# A helical minibinder against a HEPN domain protein

The target is a HEPN domain protein from the TACK group of archaea, and the sequence shown may be just one domain of it. The binding site is a mostly helical surface, acidic at one end and more nonpolar at the other.

Target sequence: MMEVKALLKEASDLKTRGSYAESFAILRRVLQLSFKLILSRLGIDAPYDSTLSLYHLIPIGLRPPIGERELEDFESKYMLSLSSGPLDPRSLEAGFEIAERVIHWAESIIKNKMESLEPQGFGGL

Starting binder: PSAIEIAKAPRRKLLREYIKIAIELIKYYAKKKKAGEMSETDKDIFQFLLEFLAYQLQKLAEV

The binder's first helix meets the target through Arg11, Tyr18, Ile21 and Leu25, and its second through a face running from Ile45 to Lys59. Structures and outcomes here are all computed, not measured. Each variant is built on the best design so far, the incumbent, and compared with it. Edited residues always belong to the binder.

## Around the target's Met79 and Ser50

The first edit is F48H, at a second-helix phenylalanine that rests against the target's Glu75, Tyr78, Met79 and Leu82. With F48H, the binder may well bind the target far less avidly, according to the prediction. No reliable binding geometry emerges. Histidine is smaller and more polar, and probably makes a poor partner for this largely greasy patch.

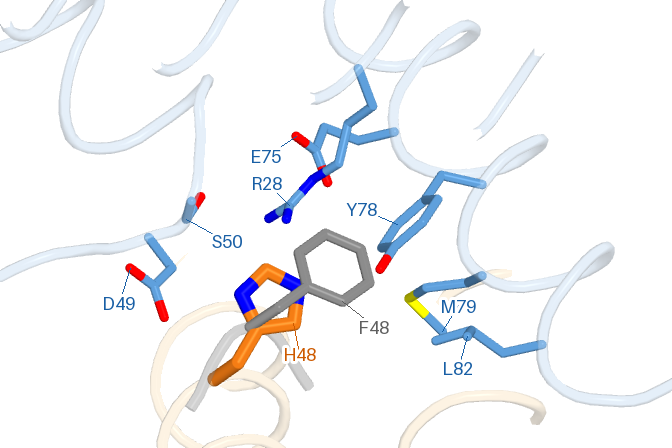
F48H beside the target's Glu75, Tyr78, Met79 and Leu82, with the old side chain gray, the new one orange and target residues blue. Here and below, any dashes link polar atoms that lie close in one sampled model; the discussion ignores those that don't recur across predictions.

E51R changes a second-helix glutamate that touches the target's Ser50 and hydrogen-bonds to its backbone. Per the model, the edit probably impairs recognition severely, and the binder's placement becomes uncertain. A carboxylate can accept a hydrogen bond from a backbone amide, which arginine's side chain cannot, and that may be the loss.

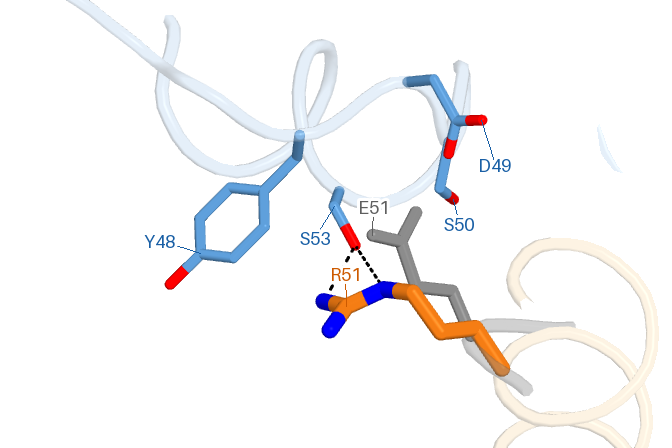
E51R near the target's Tyr48, Asp49, Ser50 and Ser53.

On the first helix, Y18E replaces a ring lying over the target's Ser76, Met79 and Leu80. Compared with the incumbent, it is predicted to reduce affinity sharply. The model cannot settle on a complex. Glutamate gives up the ring's packing and, perhaps more importantly, brings negative charge toward the target's acidic Glu72 and Asp73.

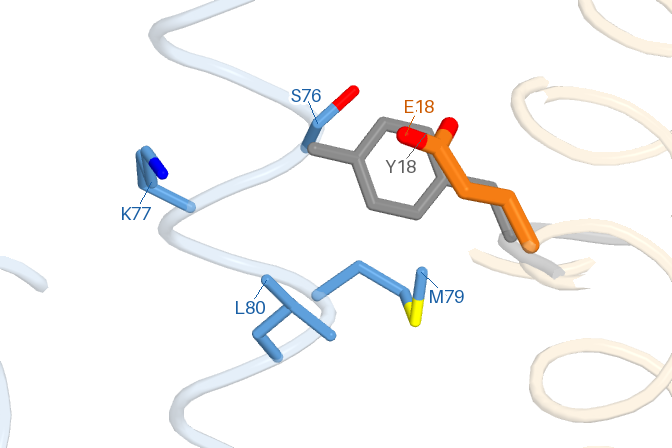
Y18E, overlaid on the incumbent's pose, with the target's Ser76, Met79 and Leu80.

The next variant combines F48M, L49Y and F52L on the second helix. Phe48 covers the patch described above, Leu49 grazes the target's Met79 and Leu82, and Phe52 lies against its Glu75, Ser76 and Met79. With these edits, the binder is expected to bind much less avidly, and it finds no dependable orientation. Losing both phenylalanine rings is a plausible cause, though the edits cannot be separated.

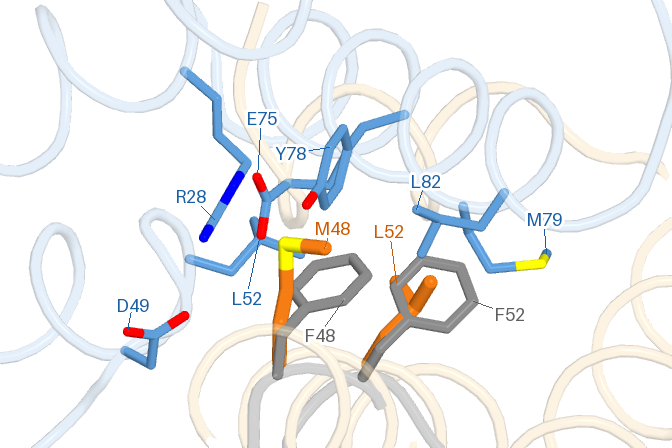
F48M and F52L, overlaid on the incumbent's pose, with the target's Glu75, Tyr78, Met79 and Leu82.

Y18R, L25M and F52L alter side chains that converge on the target's Met79, with Leu25 also reaching its Leu82 and Ser83. Per the model, the set probably impairs recognition badly. There is no trustworthy complex to inspect. Reshaping so much of the methionine's surroundings may be the trouble, but no single edit can be blamed.

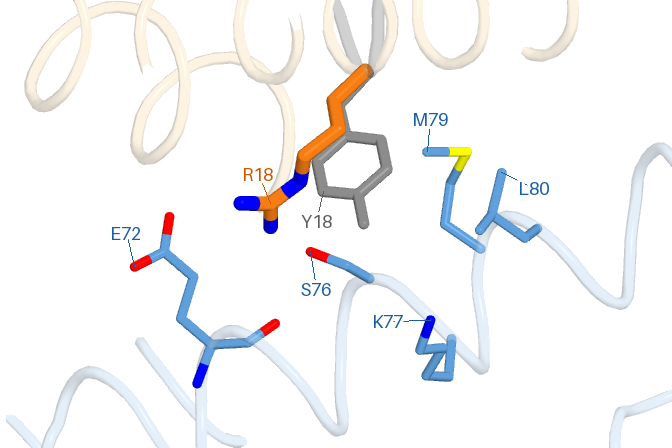
Y18R, overlaid on the incumbent's pose, with the target's Glu72, Ser76, Met79 and Leu80.

## The binder's second helix and its neighbours

Q56L removes a glutamine that hydrogen-bonds to the target's Glu72. Compared with the incumbent, it is predicted to enhance affinity greatly, and this variant becomes the incumbent. Leu56 makes no persistent contact with the target, and the binder's Leu25 loses touch with the target's Met79, so the contacts do not explain the gain. Leucine may stabilize the helix or its packing within the binder. The hydrogen bond, at any rate, appears dispensable.

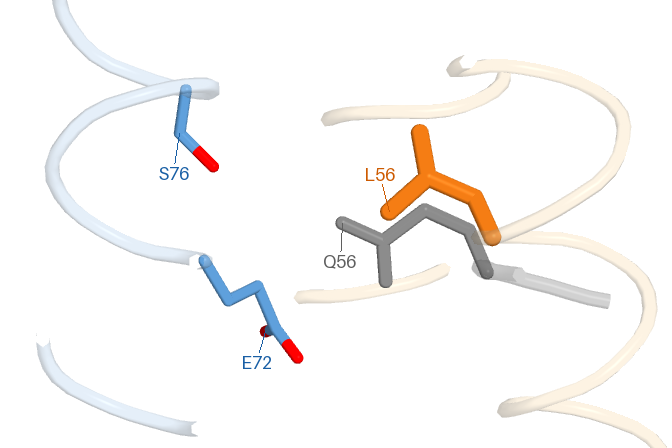
Q56L opposite the target's Glu72 and Ser76.

F48W enlarges a ring that now touches the target's Arg28 as well as Glu75, Tyr78, Met79 and Leu82. With F48W, the modelled binder may well bind less avidly. The indole hydrogen-bonds to the target's Glu75 and reaches Asp49 and Ser50, but leaves Leu82. The binder's Ile21 and Leu49 lose their contacts with the target's Leu80 and Met79, respectively, and its Asp44 approaches the similarly charged target Asp49. The larger ring seems to gain polar contacts at the expense of nonpolar fit.

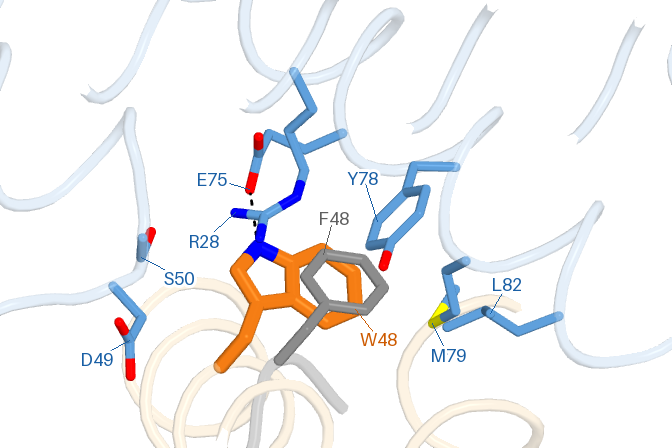
F48W among the target's Arg28, Asp49, Ser50, Glu75, Tyr78, Met79 and Leu82.

I45F, F48M and E51Q come together next. Ile45 leans on the target's Leu82, Phe48 occupies its usual patch, and Glu51 touches the target's Ser50. Per the model, recognition probably suffers greatly, and no convincing arrangement is found. Crowding at position 45, the missing ring at 48 and the lost charge at 51 could each contribute.

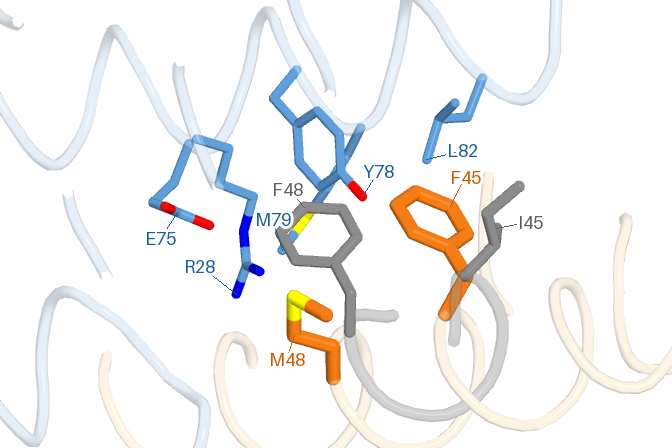
F48M and I45F with the target's Arg28, Glu75, Tyr78, Met79 and Leu82.

Y18G, I45N and L49F affect both helices. Tyr18 contacts the target's Ser76 and Met79, Ile45 its Leu82, and Leu49 its Met79. Together they are predicted to reduce affinity steeply, leaving the binding mode unresolved. Glycine and asparagine both remove nonpolar surface and are poor helix formers, so the fold may suffer along with the interface.

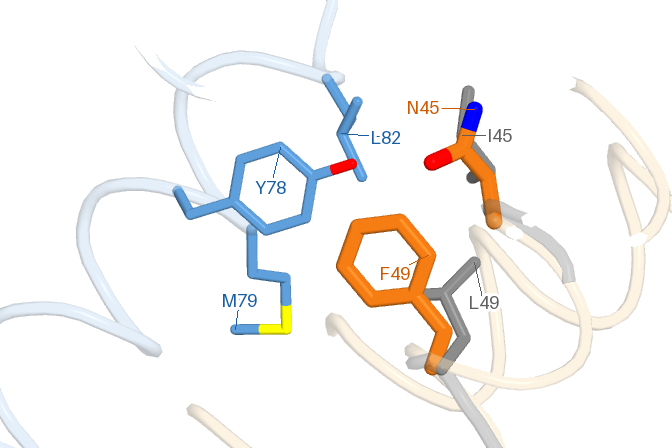
I45N and L49F, overlaid on the incumbent's pose, near the target's Tyr78, Met79 and Leu82.

Q58E changes a second-helix glutamine with no lasting target contact. With Q58E, the binder is expected to bind about as before, and the incumbent stays. Glu58 also keeps clear of the target, presumably too far away for its charge to matter.

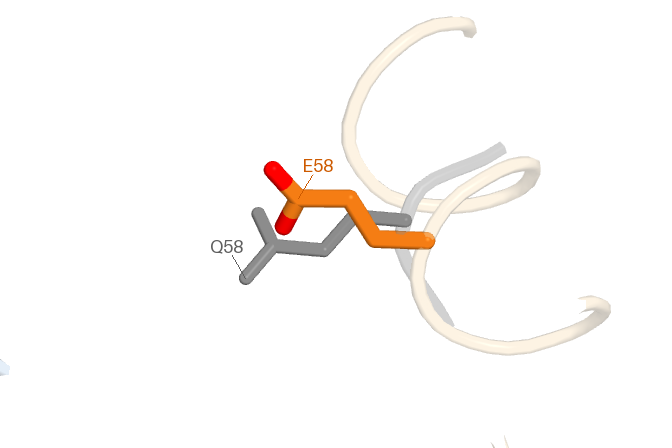
Q58E, with no target residue near enough to draw.

## Facing the target's Glu68 to Ser76

The next edits are F52L, L53N and L56N. Phe52 touches the target's Leu52, Glu75, Ser76 and Met79, while the binder's Leu53 and Leu56 have no regular partner there. Per the model, the combination probably impairs recognition severely. The new leucine keeps the target's Glu75 and Met79 but misses Leu52 and Ser76, and the binder's Phe48 loses the target's Leu82. Neither asparagine engages the target. Thinner packing and a less stable helix are both plausible causes.

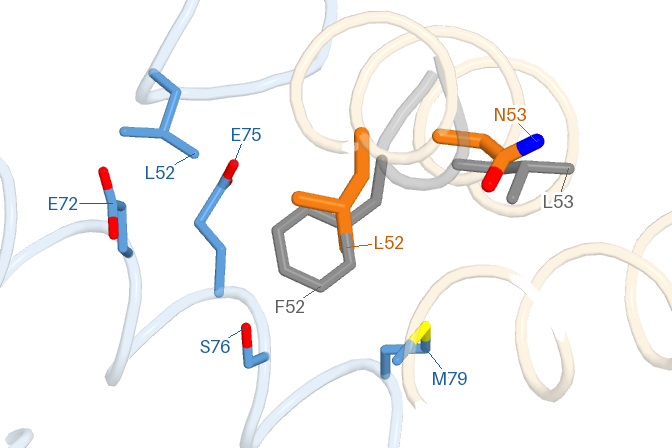
F52L and L53N with the target's Leu52, Glu72, Glu75, Ser76 and Met79.

Y55M replaces a second-helix tyrosine that lies against the target's Leu52 and Glu72 and hydrogen-bonds to Glu68 and Glu72. Compared with the incumbent, it is predicted to reduce affinity drastically, with no well-defined complex. Tyrosine offers both a flat packing surface and a hydroxyl for the carboxylates, and methionine probably falls short because it has neither.

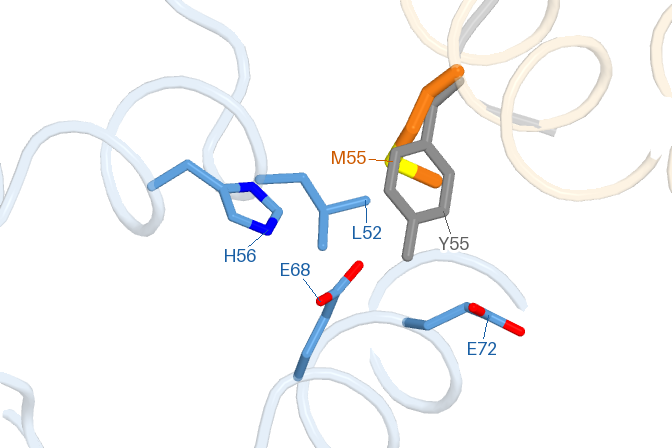
Y55M, overlaid on the incumbent's pose, with the target's Leu52, His56, Glu68 and Glu72.

In L15S, F48L and K59A, the old residues are a leucine that brushes the target's Glu72, the ring beside its Tyr78 and Met79, and a lysine salt-bridged to its Glu68. With all three edits, the modelled binder may well bind far less avidly. Its position on the target is uncertain. Removing both an aromatic ring and an ion pair could account for this, in unknown proportions.

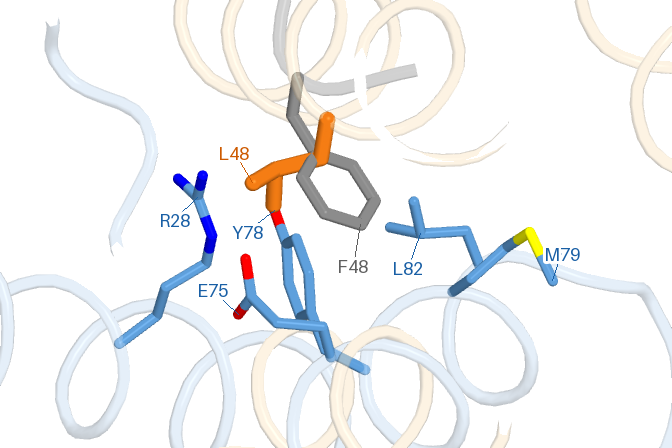
F48L, overlaid on the incumbent's pose, with the target's Arg28, Glu75, Tyr78, Met79 and Leu82.

L25G, F48W and E51T alter Leu25, which touches the target's Leu82, along with Phe48 on its patch and Glu51 beside the target's Ser50. Per the model, recognition is probably much impaired, and no credible docking results. Tryptophan was already unfavorable alone, and the other edits likely add to the cost by trimming contacts and weakening the helices.

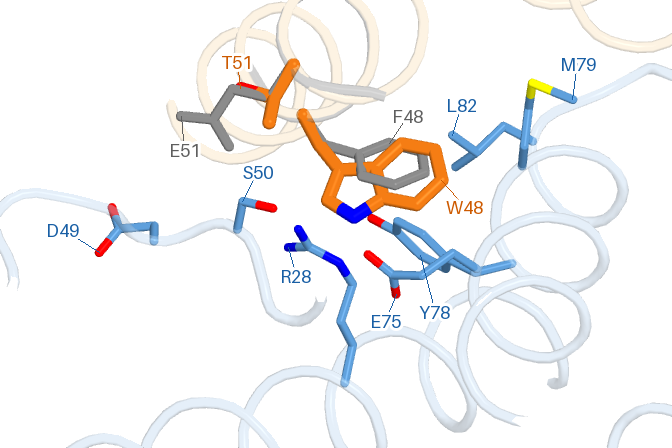
F48W and E51T, overlaid on the incumbent's pose, with the target's Asp49, Ser50, Tyr78, Met79 and Leu82.

R11E, L15R and F52Y form the next variant. Arg11 forms a salt bridge with the target's Glu72 while lying against its likewise positive Arg69. Leu15 skims the same glutamate, and Phe52 spans the target's Leu52, Glu75, Ser76 and Met79. The set is predicted to reduce affinity markedly.

Yet the new contacts look attractive. Glu11 pairs with the target's Arg69, and Arg15 pairs with Glu72, though it too sits near Arg69. Tyr52 keeps the ring's contacts and hydrogen-bonds to the target's Ser76 and the backbone of Glu72. Little here explains the loss, although burying the hydroxyl may cost more than its bonds return.

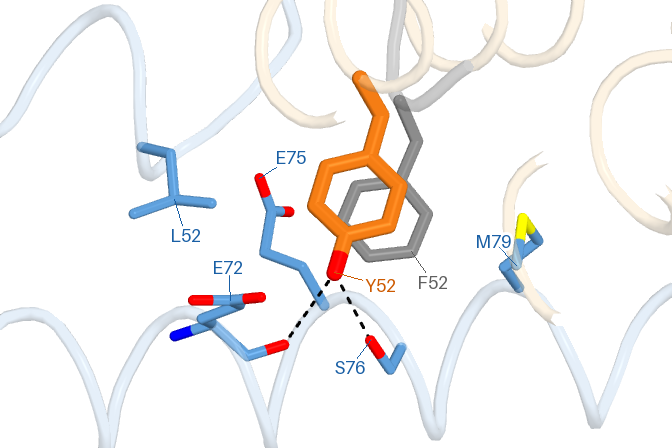
F52Y with the target's Leu52, Glu72, Glu75, Ser76 and Met79.

## The first helix and the middle of the interface

P10E replaces a first-helix proline that does not consistently touch the target. With P10E, the binder is predicted to bind much as before, so the edit is not kept. Glu10 stays out of the interface, which probably explains the tolerance, and the binder's Leu25 picks up the target's Ser83 to no evident benefit.

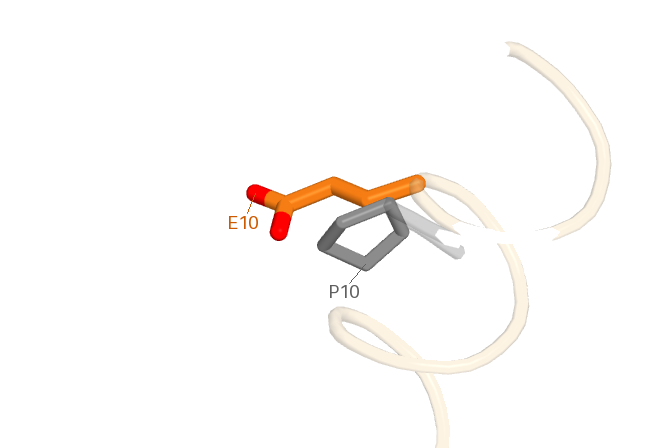
P10E, with no target residue within drawing range.

I4K changes an isoleucine near the binder's amino terminus, also without a stable target contact. Per the model, it probably leaves recognition intact, and the incumbent stands. Lys4 finds no partner either, and its charge is likely too remote to help.

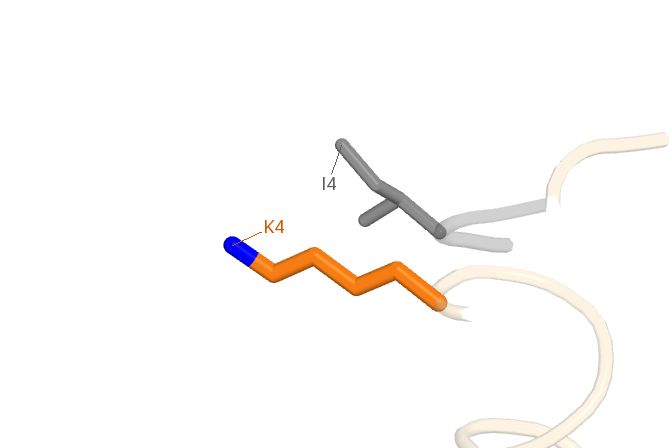
I4K, with no target residue close enough to show.

P10E, Y18R and Y28K all fall on the first helix. Of the old residues, only Tyr18 reliably touches the target, at Ser76 and Met79. Compared with the incumbent, this variant is predicted to enhance affinity, and it takes over with all three edits.

Arg18 forms salt bridges with the target's Glu72 and Asp73 and hydrogen-bonds to Ser76. Lys28 just reaches the target's Leu82, and Glu10 remains free. The binder's Leu25 regains the target's Met79, while Phe52 and Leu56 now touch its Glu72, to which Tyr55 no longer hydrogen-bonds. Charge complementarity at position 18 is the likeliest explanation, but Y18R is never tested alone. Its earlier poor showing came with L25M and F52L, before Q56L, so context evidently matters.

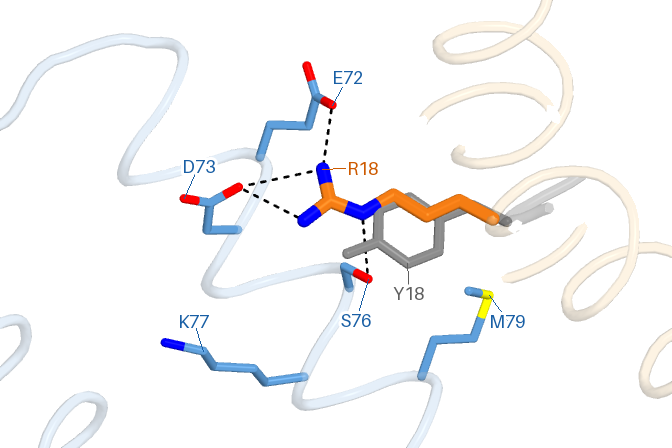
Y18R with the target's Glu72, Asp73, Ser76 and Met79.

F52K puts lysine in place of the ring that now contacts the target's Leu52, Glu72, Glu75, Ser76 and Met79. With F52K, the binder is expected to bind far less avidly, and the model cannot place it with any assurance. Despite the neighbouring glutamates, this position seems to need a broad nonpolar surface, and a partly buried charge would be costly.

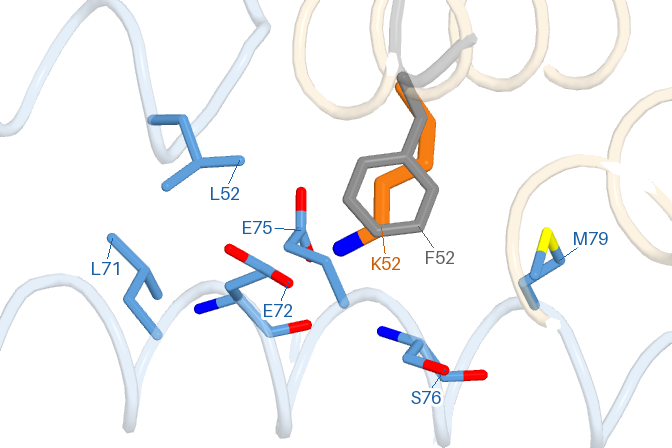
F52K, overlaid on the incumbent's pose, with the target's Leu52, Glu72, Glu75, Ser76 and Met79.

## The interface as a whole

The best design carries P10E, Y18R, Y28K and Q56L. Its interface is modelled with confidence, and its predicted binding is far better than that of the starting design.

Final binder: PSAIEIAKAERRKLLRERIKIAIELIKKYAKKKKAGEMSETDKDIFQFLLEFLAYLLQKLAEV

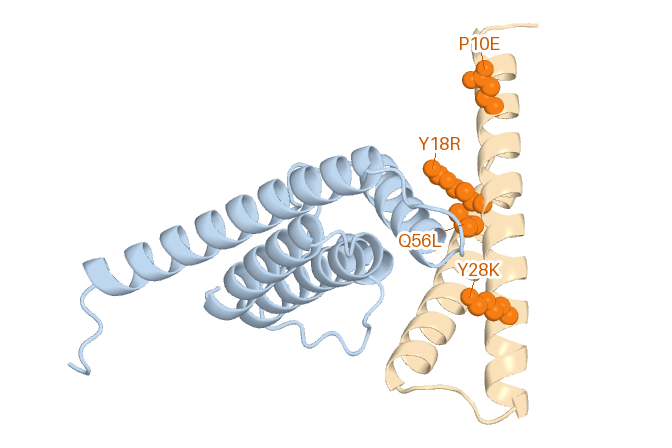
The final complex, with the target pale blue, the binder pale orange and side chains that differ from the start as orange spheres.

The predictions favor a nonpolar core over the target's Tyr78, Met79 and Leu82, formed by binder Phe48 and Phe52 and ringed by Ile21, Leu25, Ile45 and Leu49. Every variant that replaces either phenylalanine does worse, although several carry other edits too. Toward the acidic end, the models favor binder Tyr55 against the target's Leu52 and Glu68, and leucine over glutamine at binder position 56. Binder Arg11, Arg18 and Lys59 supply positive charge to the target's Glu72, Asp73 and Glu68, though their individual worth is not isolated.

The changes to avoid, by these predictions, are polar or resized side chains in the core, an acid at binder position 18, and arginine in place of binder Glu51 beside the target's Ser50. Binder positions 4, 10 and 58 tolerate the charged residues tried there. Throughout, the predictions favor preserving the core's fit over collecting extra hydrogen bonds.